# Replacements in a nanobody against an RNA polymerase sigma-70 region 2 domain-containing protein

## The starting design

The starting design was a nanobody (VHH) modelled against a largely helical surface of an RNA polymerase sigma-70 region 2 domain-containing protein from a Verrucomicrobiota bacterium. All structures and binding effects described here were computed, not measured. Residues are numbered sequentially along each chain, without an antibody numbering scheme.

Target: MHTEATAAQPDVSELDLVKRCQQGDTTAFDELVTRYRTRIFGMIYNMVHNEQDAWDLAQDSFVKAWKSINRFRGKSSFYTRIYRIVMNVTIDWLRKKQVKGAGTEFGYERDDRLAAQETG

Starting nanobody: QVQLVESGGGLVQPGGRLRLSCAASGFTFSSYYMQWYRQSPGTERELVAAIFPDGSSTDYGDSVKGRFTISRDNAKTTVYLEMNSLKPEDTATYYCSAVNIESMYWGRGTQVTVSS

Folding the sequences together gives this model.
């Protein structure tokens, strides 16, 4: 992993941003979103393979993070919390989609599954 | 070199049990959610189970809830799927997957066949 060669060190400023969010400072939260939105989108996109769905789930995840920011305690970083929220939101979405019927293609499984679940 | 190597698949009778393992290497295992997916002939790949990096929480597809148990051993960098009360409908290739904010990885899969 070379993400840290780019000064991706978690620092005291992220803890300060969280504290300011807990005081209602939305500018601090905008900064947290800026730090994470592209990576959060990419993570979700890798799971759902649809740009609009991935942005919708990313937005939902950040809204949930804001609503729960006052419950962030101890040493739990924003990274740990948003990562957990994103997975919960995305897995719930995937599970619901599977229940509703023949669903979304995941990555390369199309190559192995010829014509089996055609909607046309 | 990231590797996810599934094992433990095979042929089993309805009502039987199997335990799948997925040995991981080449990445920081404890920082990844681990998942099992499956794909039956003629169907879409579906989520079977997922487990948090620290093992604190799990989630299951509705069709396997109560019958399958996902677990992980971070010291052995291995994730498991204990499958009980197997049904013909569980016949599929089972894939191990690792995901975090940076990347997503897939194993080659292991075949599970439930047939009398």

In CDR3, Val99 and Ile101 covered a hydrophobic patch that included target Ile40, Met43, Tyr79 and Met87. The backbones of nanobody Ser31, Tyr33 and Val99 hydrogen-bonded to target Tyr83. CDR2 met target Arg84 and Ile91, while the framework reached target Arg95 and Gln98.

## Tyr33→Phe/Glu102→Asp

In CDR1, Tyr33 packed against target Met87, and in CDR3, Glu102 only grazed target Thr3 and Arg39. The pair was predicted to favor binding and was carried forward. Phe33 kept the backbone hydrogen bond and added packing against target Tyr83, while Asp102 formed a salt bridge with Arg39. Either could explain the gain.

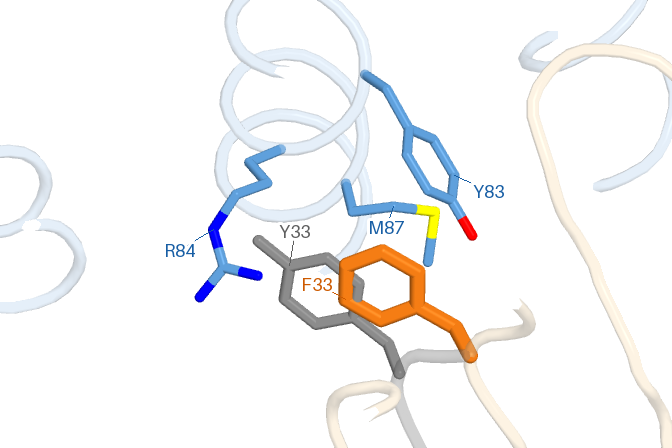
Tyr33→Phe beside target Tyr83, Arg84 and Met87, with the old side chain gray, the new one orange and target residues blue. Only one of the repeated predictions is pictured each time, with dashes for its possible hydrogen bonds; the description keeps to bonds found in a majority of the models.

## Ala50→Lys/Ser56→Arg/Val99→Tyr

CDR2 residues Ala50 and Ser56 lightly touched target Ile91 and Arg84, respectively, and Val99 rested on target Met43 and Met87. Against the best design so far, predicted binding was far weaker. No reliable pose emerged. Tyrosine may have crowded the methionines, or the added positive charges may have opposed the target's arginines.

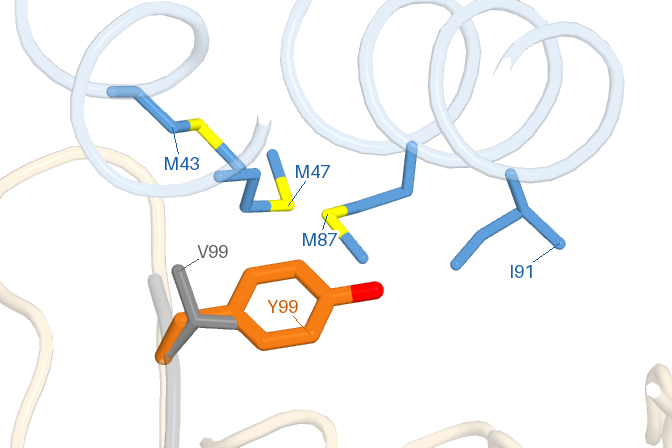
Val99→Tyr, overlaid on the earlier pose, near target Met43, Met47, Met87 and Ile91.

## Tyr32→Trp/Phe52→Tyr/Asp102→Leu

Tyr32 in CDR1 brushed target Tyr83, Phe52 in CDR2 lay against target Arg84, and Asp102 paired with target Arg39. The combination appeared highly detrimental to predicted binding. The nanobody could not be placed reliably. Leucine cannot form a salt bridge, a plausible cause, although the bulkier Trp32 may have contributed.

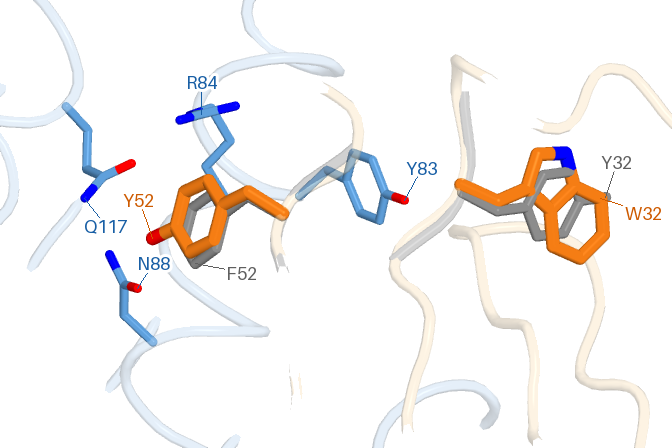
Phe52→Tyr and Tyr32→Trp, overlaid on the earlier pose, near target Tyr83, Arg84 and Asn88.

## Tyr32→Glu/Ser56→Asp/Asp102→Met

Tyr32 and Ser56 sat at the margins of target Tyr83 and Arg84, whereas Asp102 engaged target Arg39. With these replacements, modelled binding weakened sharply. The pose was uncertain, suggesting that acids added elsewhere did not make up for the one removed from position 102.

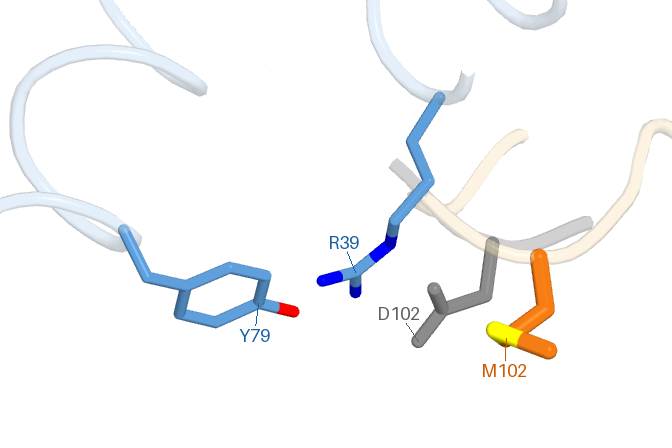
Asp102→Met, overlaid on the earlier pose, near target Arg39 and Tyr79.

## Tyr32→Phe/Val99→Leu

Tyr32 skimmed target Tyr83, and Val99 contacted target Met43 and Met87. With both replacements introduced, the predicted affinity fell. Phe32 stayed peripheral, while Leu99 traded target Met43 for Met47. The pose shifted, separating Ile101 from target Tyr36 and Met104 from target Met47. The longer leucine may have displaced CDR3.

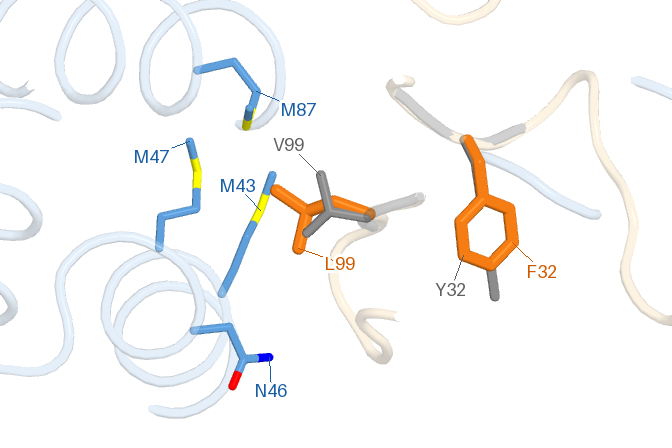
Val99→Leu and Tyr32→Phe near target Met43, Asn46, Met47 and Met87, with the old binder overlaid on the new pose.

## Phe33→Leu/Met104→Leu

Phe33 packed against target Tyr83 and Met87, and Met104 in CDR3 against target Asn46 and Met47. The computed verdict on binding was much worse. No dependable pose was found. Both positions stayed hydrophobic, so shape probably mattered, perhaps through the loss of the flat ring at 33.

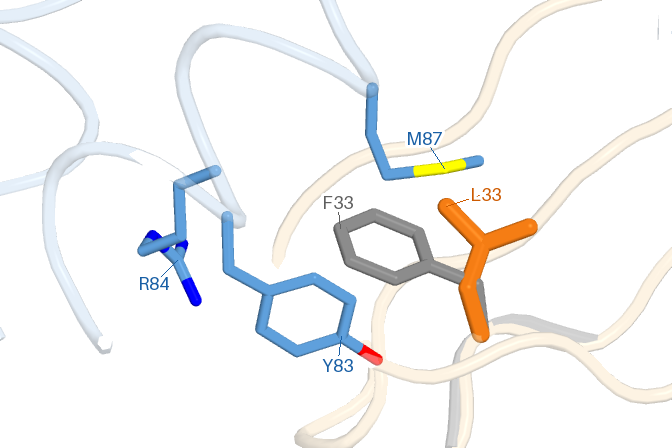
Phe33→Leu, overlaid on the earlier pose, near target Tyr83, Arg84 and Met87.

## Tyr32→Arg/Val99→Lys

Tyr32 lay at the edge of target Tyr83, and Val99 against the target's methionines. The pair was predicted to be strongly unfavorable. The complex had no well-defined arrangement. Burying a charged lysine among nonpolar side chains would be costly, though Arg32 could share responsibility.

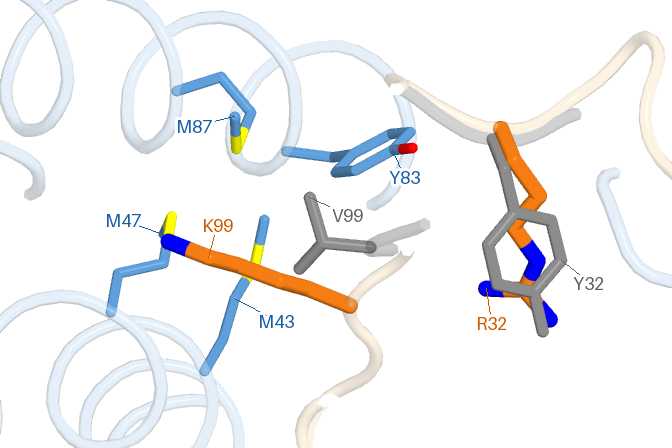
Val99→Lys and Tyr32→Arg, overlaid on the earlier pose, near target Met43, Met47, Tyr83 and Met87.

## Phe33→Met/Ser57→Gln/Val99→Tyr

Phe33 and Val99 both contacted target Tyr83 and Met87, while Ser57 in CDR2 had no lasting partner. Relative to the best design so far, computed binding was much weaker. Placement was again unreliable. Losing one ring and inserting another may have spoiled the fit around Met87.

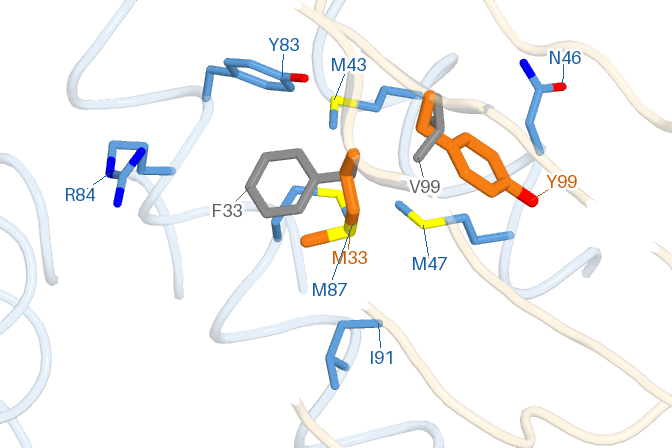
Val99→Tyr and Phe33→Met, overlaid on the earlier pose, near target Met43, Tyr83 and Met87.

## Phe52→Tyr/Met104→His

Phe52 leaned on target Arg84, and Met104 on target Asn46 and Met47. These replacements appeared beneficial to predicted binding, and the mutant became the best design so far. Both positions kept their packing, and Tyr52 added a hydrogen bond to target Asn88. That bond may have helped, as may a polar histidine beside Asn46.

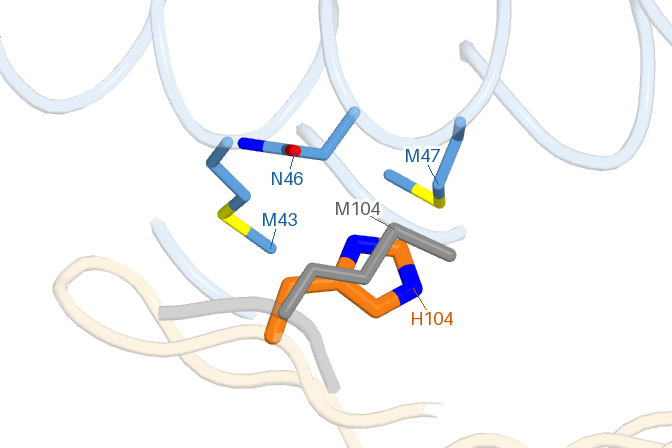
Met104→His beside target Met43, Asn46 and Met47.

## Gln35→Trp/Ser57→Leu/Asp59→Glu

Gln35 in CDR1 grazed target Met47, Met87 and Ile91, and Ser57 had no steady contact. Asp59 in CDR2 packed against target Ile91 and formed a salt bridge with target Arg95. With these replacements, predicted binding held roughly steady, and they were not kept.

Glu59 preserved the aspartate's contacts, Leu57 remained unengaged, and Trp35 packed against target Met47 and Leu94. The pose shifted, bringing framework Arg45 onto target His49 but breaking the Leu47 backbone hydrogen bond to target Gln98. Gains and losses may have cancelled.

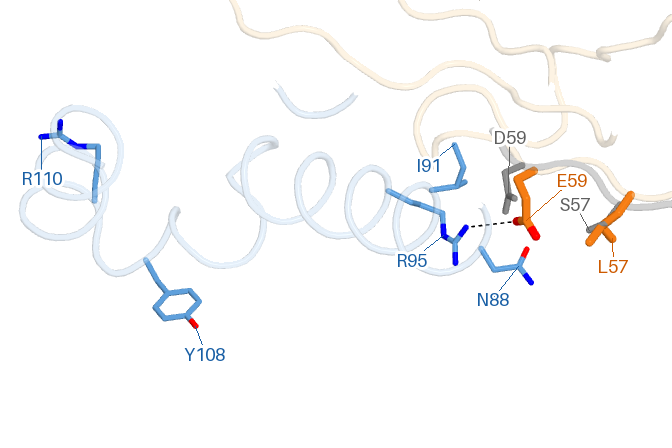
Asp59→Glu and Ser57→Leu near target Asn88, Ile91 and Arg95.

## Tyr52→Asp/Ser57→Asp

Tyr52 contacted target Arg84 and Asn88, while Ser57 lacked a partner. With the aspartates introduced, the expected affinity dropped. Asp52 formed a salt bridge with Arg84, and Asp57 only brushed Asn88. The bridge may not have repaid the lost tyrosine contacts in this setting, or Asp57 may have carried its own cost.

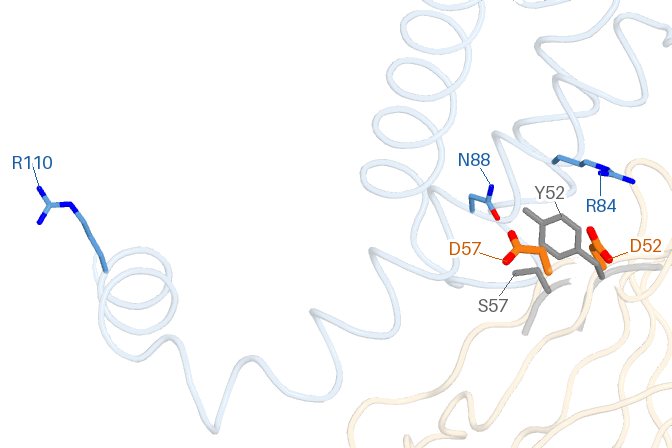
Tyr52→Asp and Ser57→Asp near target Arg84, Asn88 and Arg110.

## Phe33→Trp/Ala50→Val

Phe33 packed against target Tyr83, Arg84 and Met87, and Ala50 just reached target Ile91. The modelled verdict on binding was far worse. Val50 packed against Ile91, but the pose moved, and Trp33 lost both the Arg84 contact and the backbone hydrogen bond to Tyr83. The added bulk probably disturbed a close fit.

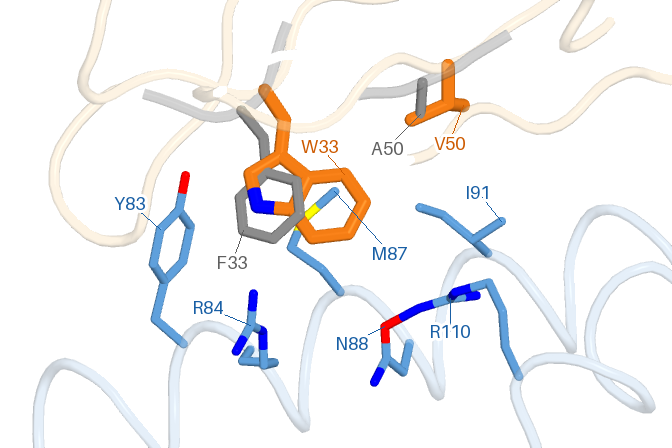
Phe33→Trp and Ala50→Val near target Tyr83, Arg84, Met87 and Ile91.

## Ile101→Tyr/Asp102→Phe

Ile101 nestled among target Tyr36, Arg39, Ile40, Met43, Tyr79 and Tyr83, next to the Asp102 salt bridge. The pair was computed to be very unfavorable for binding. No credible pose remained. Tyrosine may have overfilled the site, while phenylalanine offered Arg39 no countercharge.

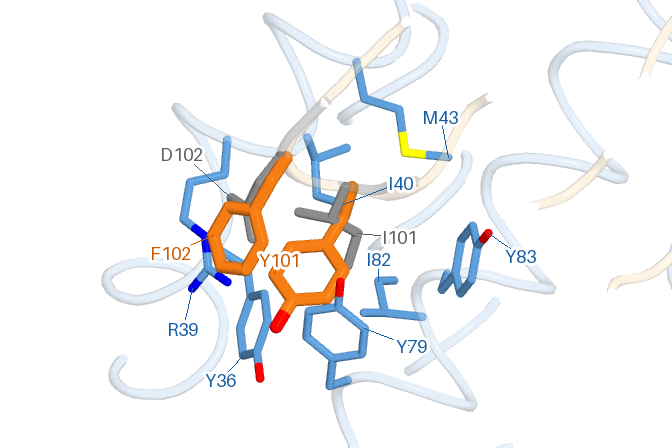
Ile101→Tyr and Asp102→Phe, overlaid on the earlier pose, near target Tyr36, Arg39, Ile40, Met43 and Tyr79.

## Ser56→Phe/Asp102→Met

Ser56 now had no persistent contact, and Asp102 paired with target Arg39. Compared with the best design so far, predicted binding was far weaker. The pose was unresolved, as in the earlier Met102 mutant, again pointing to the missing acid without clearing Phe56.

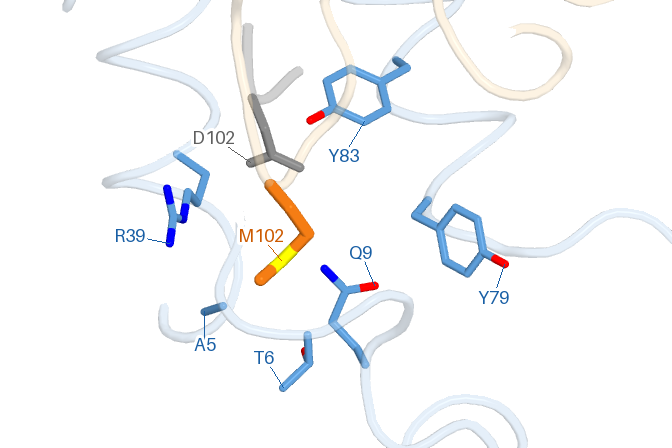
Asp102→Met near target Arg39, Tyr79 and Tyr83.

## Ser56→Phe/Asn100→Gln

Ser56 was unengaged, while Asn100 in CDR3 packed against target Tyr83. These replacements appeared very damaging to modelled binding. Phe56 found no partner, and Gln100 left Tyr83 and merely grazed target Tyr79. In the shifted pose, nanobody Ser31, Glu44 and Glu46 lost their contacts with target Tyr83, Lys97 and Gln98, respectively. The longer amide may have fitted poorly, although Phe56 could also have contributed.

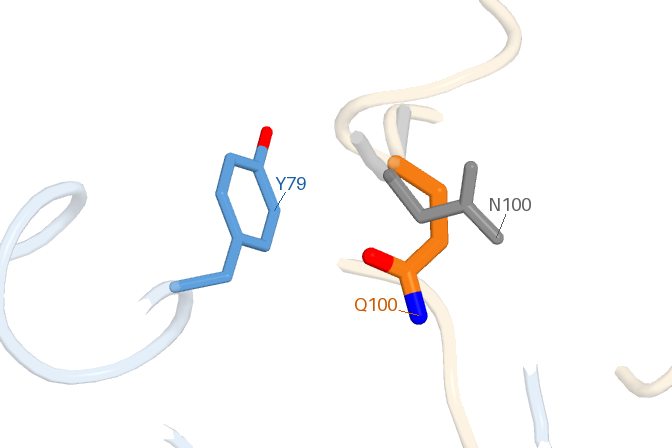
Asn100→Gln near target Tyr79, with the old binder overlaid on the new pose.

## Tyr52→Phe/Asp102→Pro

Tyr52 lay on target Arg84 and hydrogen-bonded to target Asn88, and Asp102 bridged to target Arg39. With these replacements, computed binding weakened greatly. No trustworthy pose was obtained. Earlier designs had accommodated Phe52, making proline the likelier cause, since it removes the charge and constrains the loop.

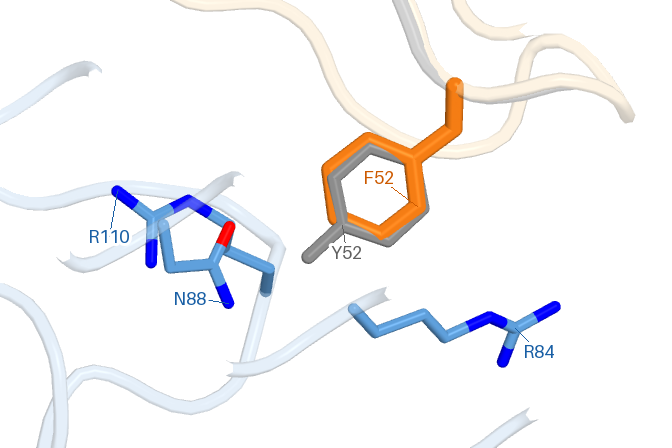
Tyr52→Phe, overlaid on the earlier pose, near target Arg84, Asn88 and Arg110.

## Phe33→Tyr/Gln35→Ile/Tyr52→Asp

Phe33 contacted target Tyr83, Arg84 and Met87, Gln35 skimmed target Met47, Met87 and Ile91, and Tyr52 engaged target Arg84 and Asn88. With these replacements introduced, the predicted affinity rose, and they were kept. Tyr33 retained the backbone hydrogen bond and the packing on Tyr83 and Met87. Ile35 only lightly touched Met47 and Met87, and Asp52 had no steady partner. These contacts did not explain the gain.

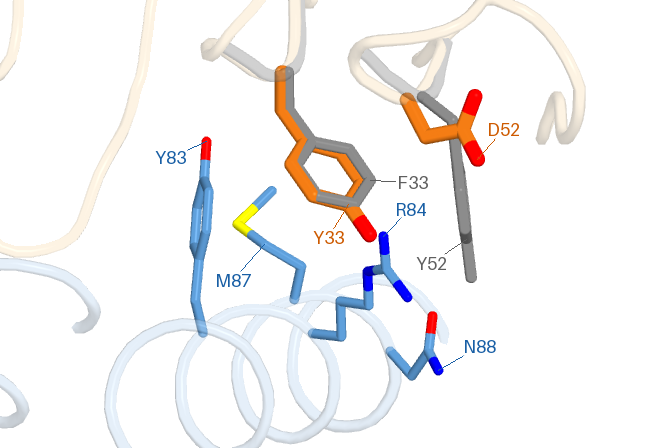
Phe33→Tyr and Tyr52→Asp near target Tyr83, Arg84, Met87 and Asn88, with the old binder overlaid on the new pose.

## The final design

This last mutant was the best overall, with a confidently modelled interface and far better predicted binding than the start. It carried Gln35→Ile/Phe52→Asp/Glu102→Asp/Met104→His, position 33 having returned to tyrosine.

Final nanobody: QVQLVESGGGLVQPGGRLRLSCAASGFTFSSYYMIWYRQSPGTERELVAAIDPDGSSTDYGDSVKGRFTISRDNAKTTVYLEMNSLKPEDTATYYCSAVNIDSHYWGRGTQVTVSS

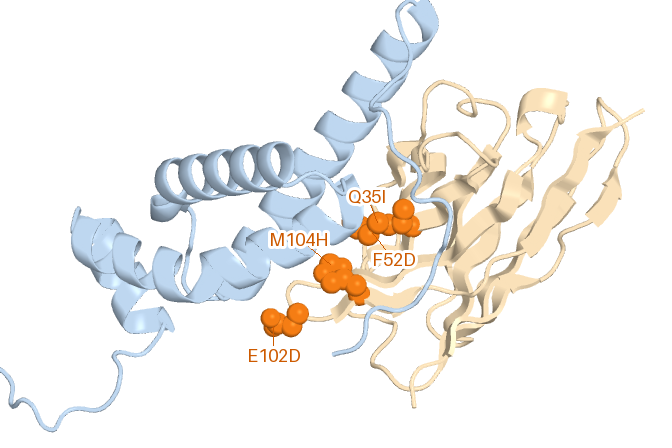
The final complex, with the target pale blue, the nanobody pale orange and side chains that differ from the start as orange spheres.

## What the target wants from a binder

The predictions favored a close fit around target Tyr83 and the neighboring hydrophobic patch. In the nanobody, this meant tyrosine or phenylalanine at 33, compact Val99, Asn100 and Ile101, and backbone hydrogen bonds to Tyr83 from positions 31, 33 and 99.

Around that core, they favored acids facing basic target residues: Asp102 with Arg39, aspartate or glutamate at 59 with Arg95, and framework Glu44 with Lys97. Nanobody Leu47 lay against target Leu94 and hydrogen-bonded to target Gln98, and His104 suited target Asn46. Positions 35 and 52 accepted varied chemistry, with results at 52 depending on the accompanying replacements.

The predictions argued against removing the acid at 102, enlarging positions 99 to 101, placing a charge at 99, or using tryptophan or a nonaromatic residue at 33. Mutants altered at 32 or 56 also fared poorly. Because every mutant combined replacements, these preferences are inferences rather than isolated effects.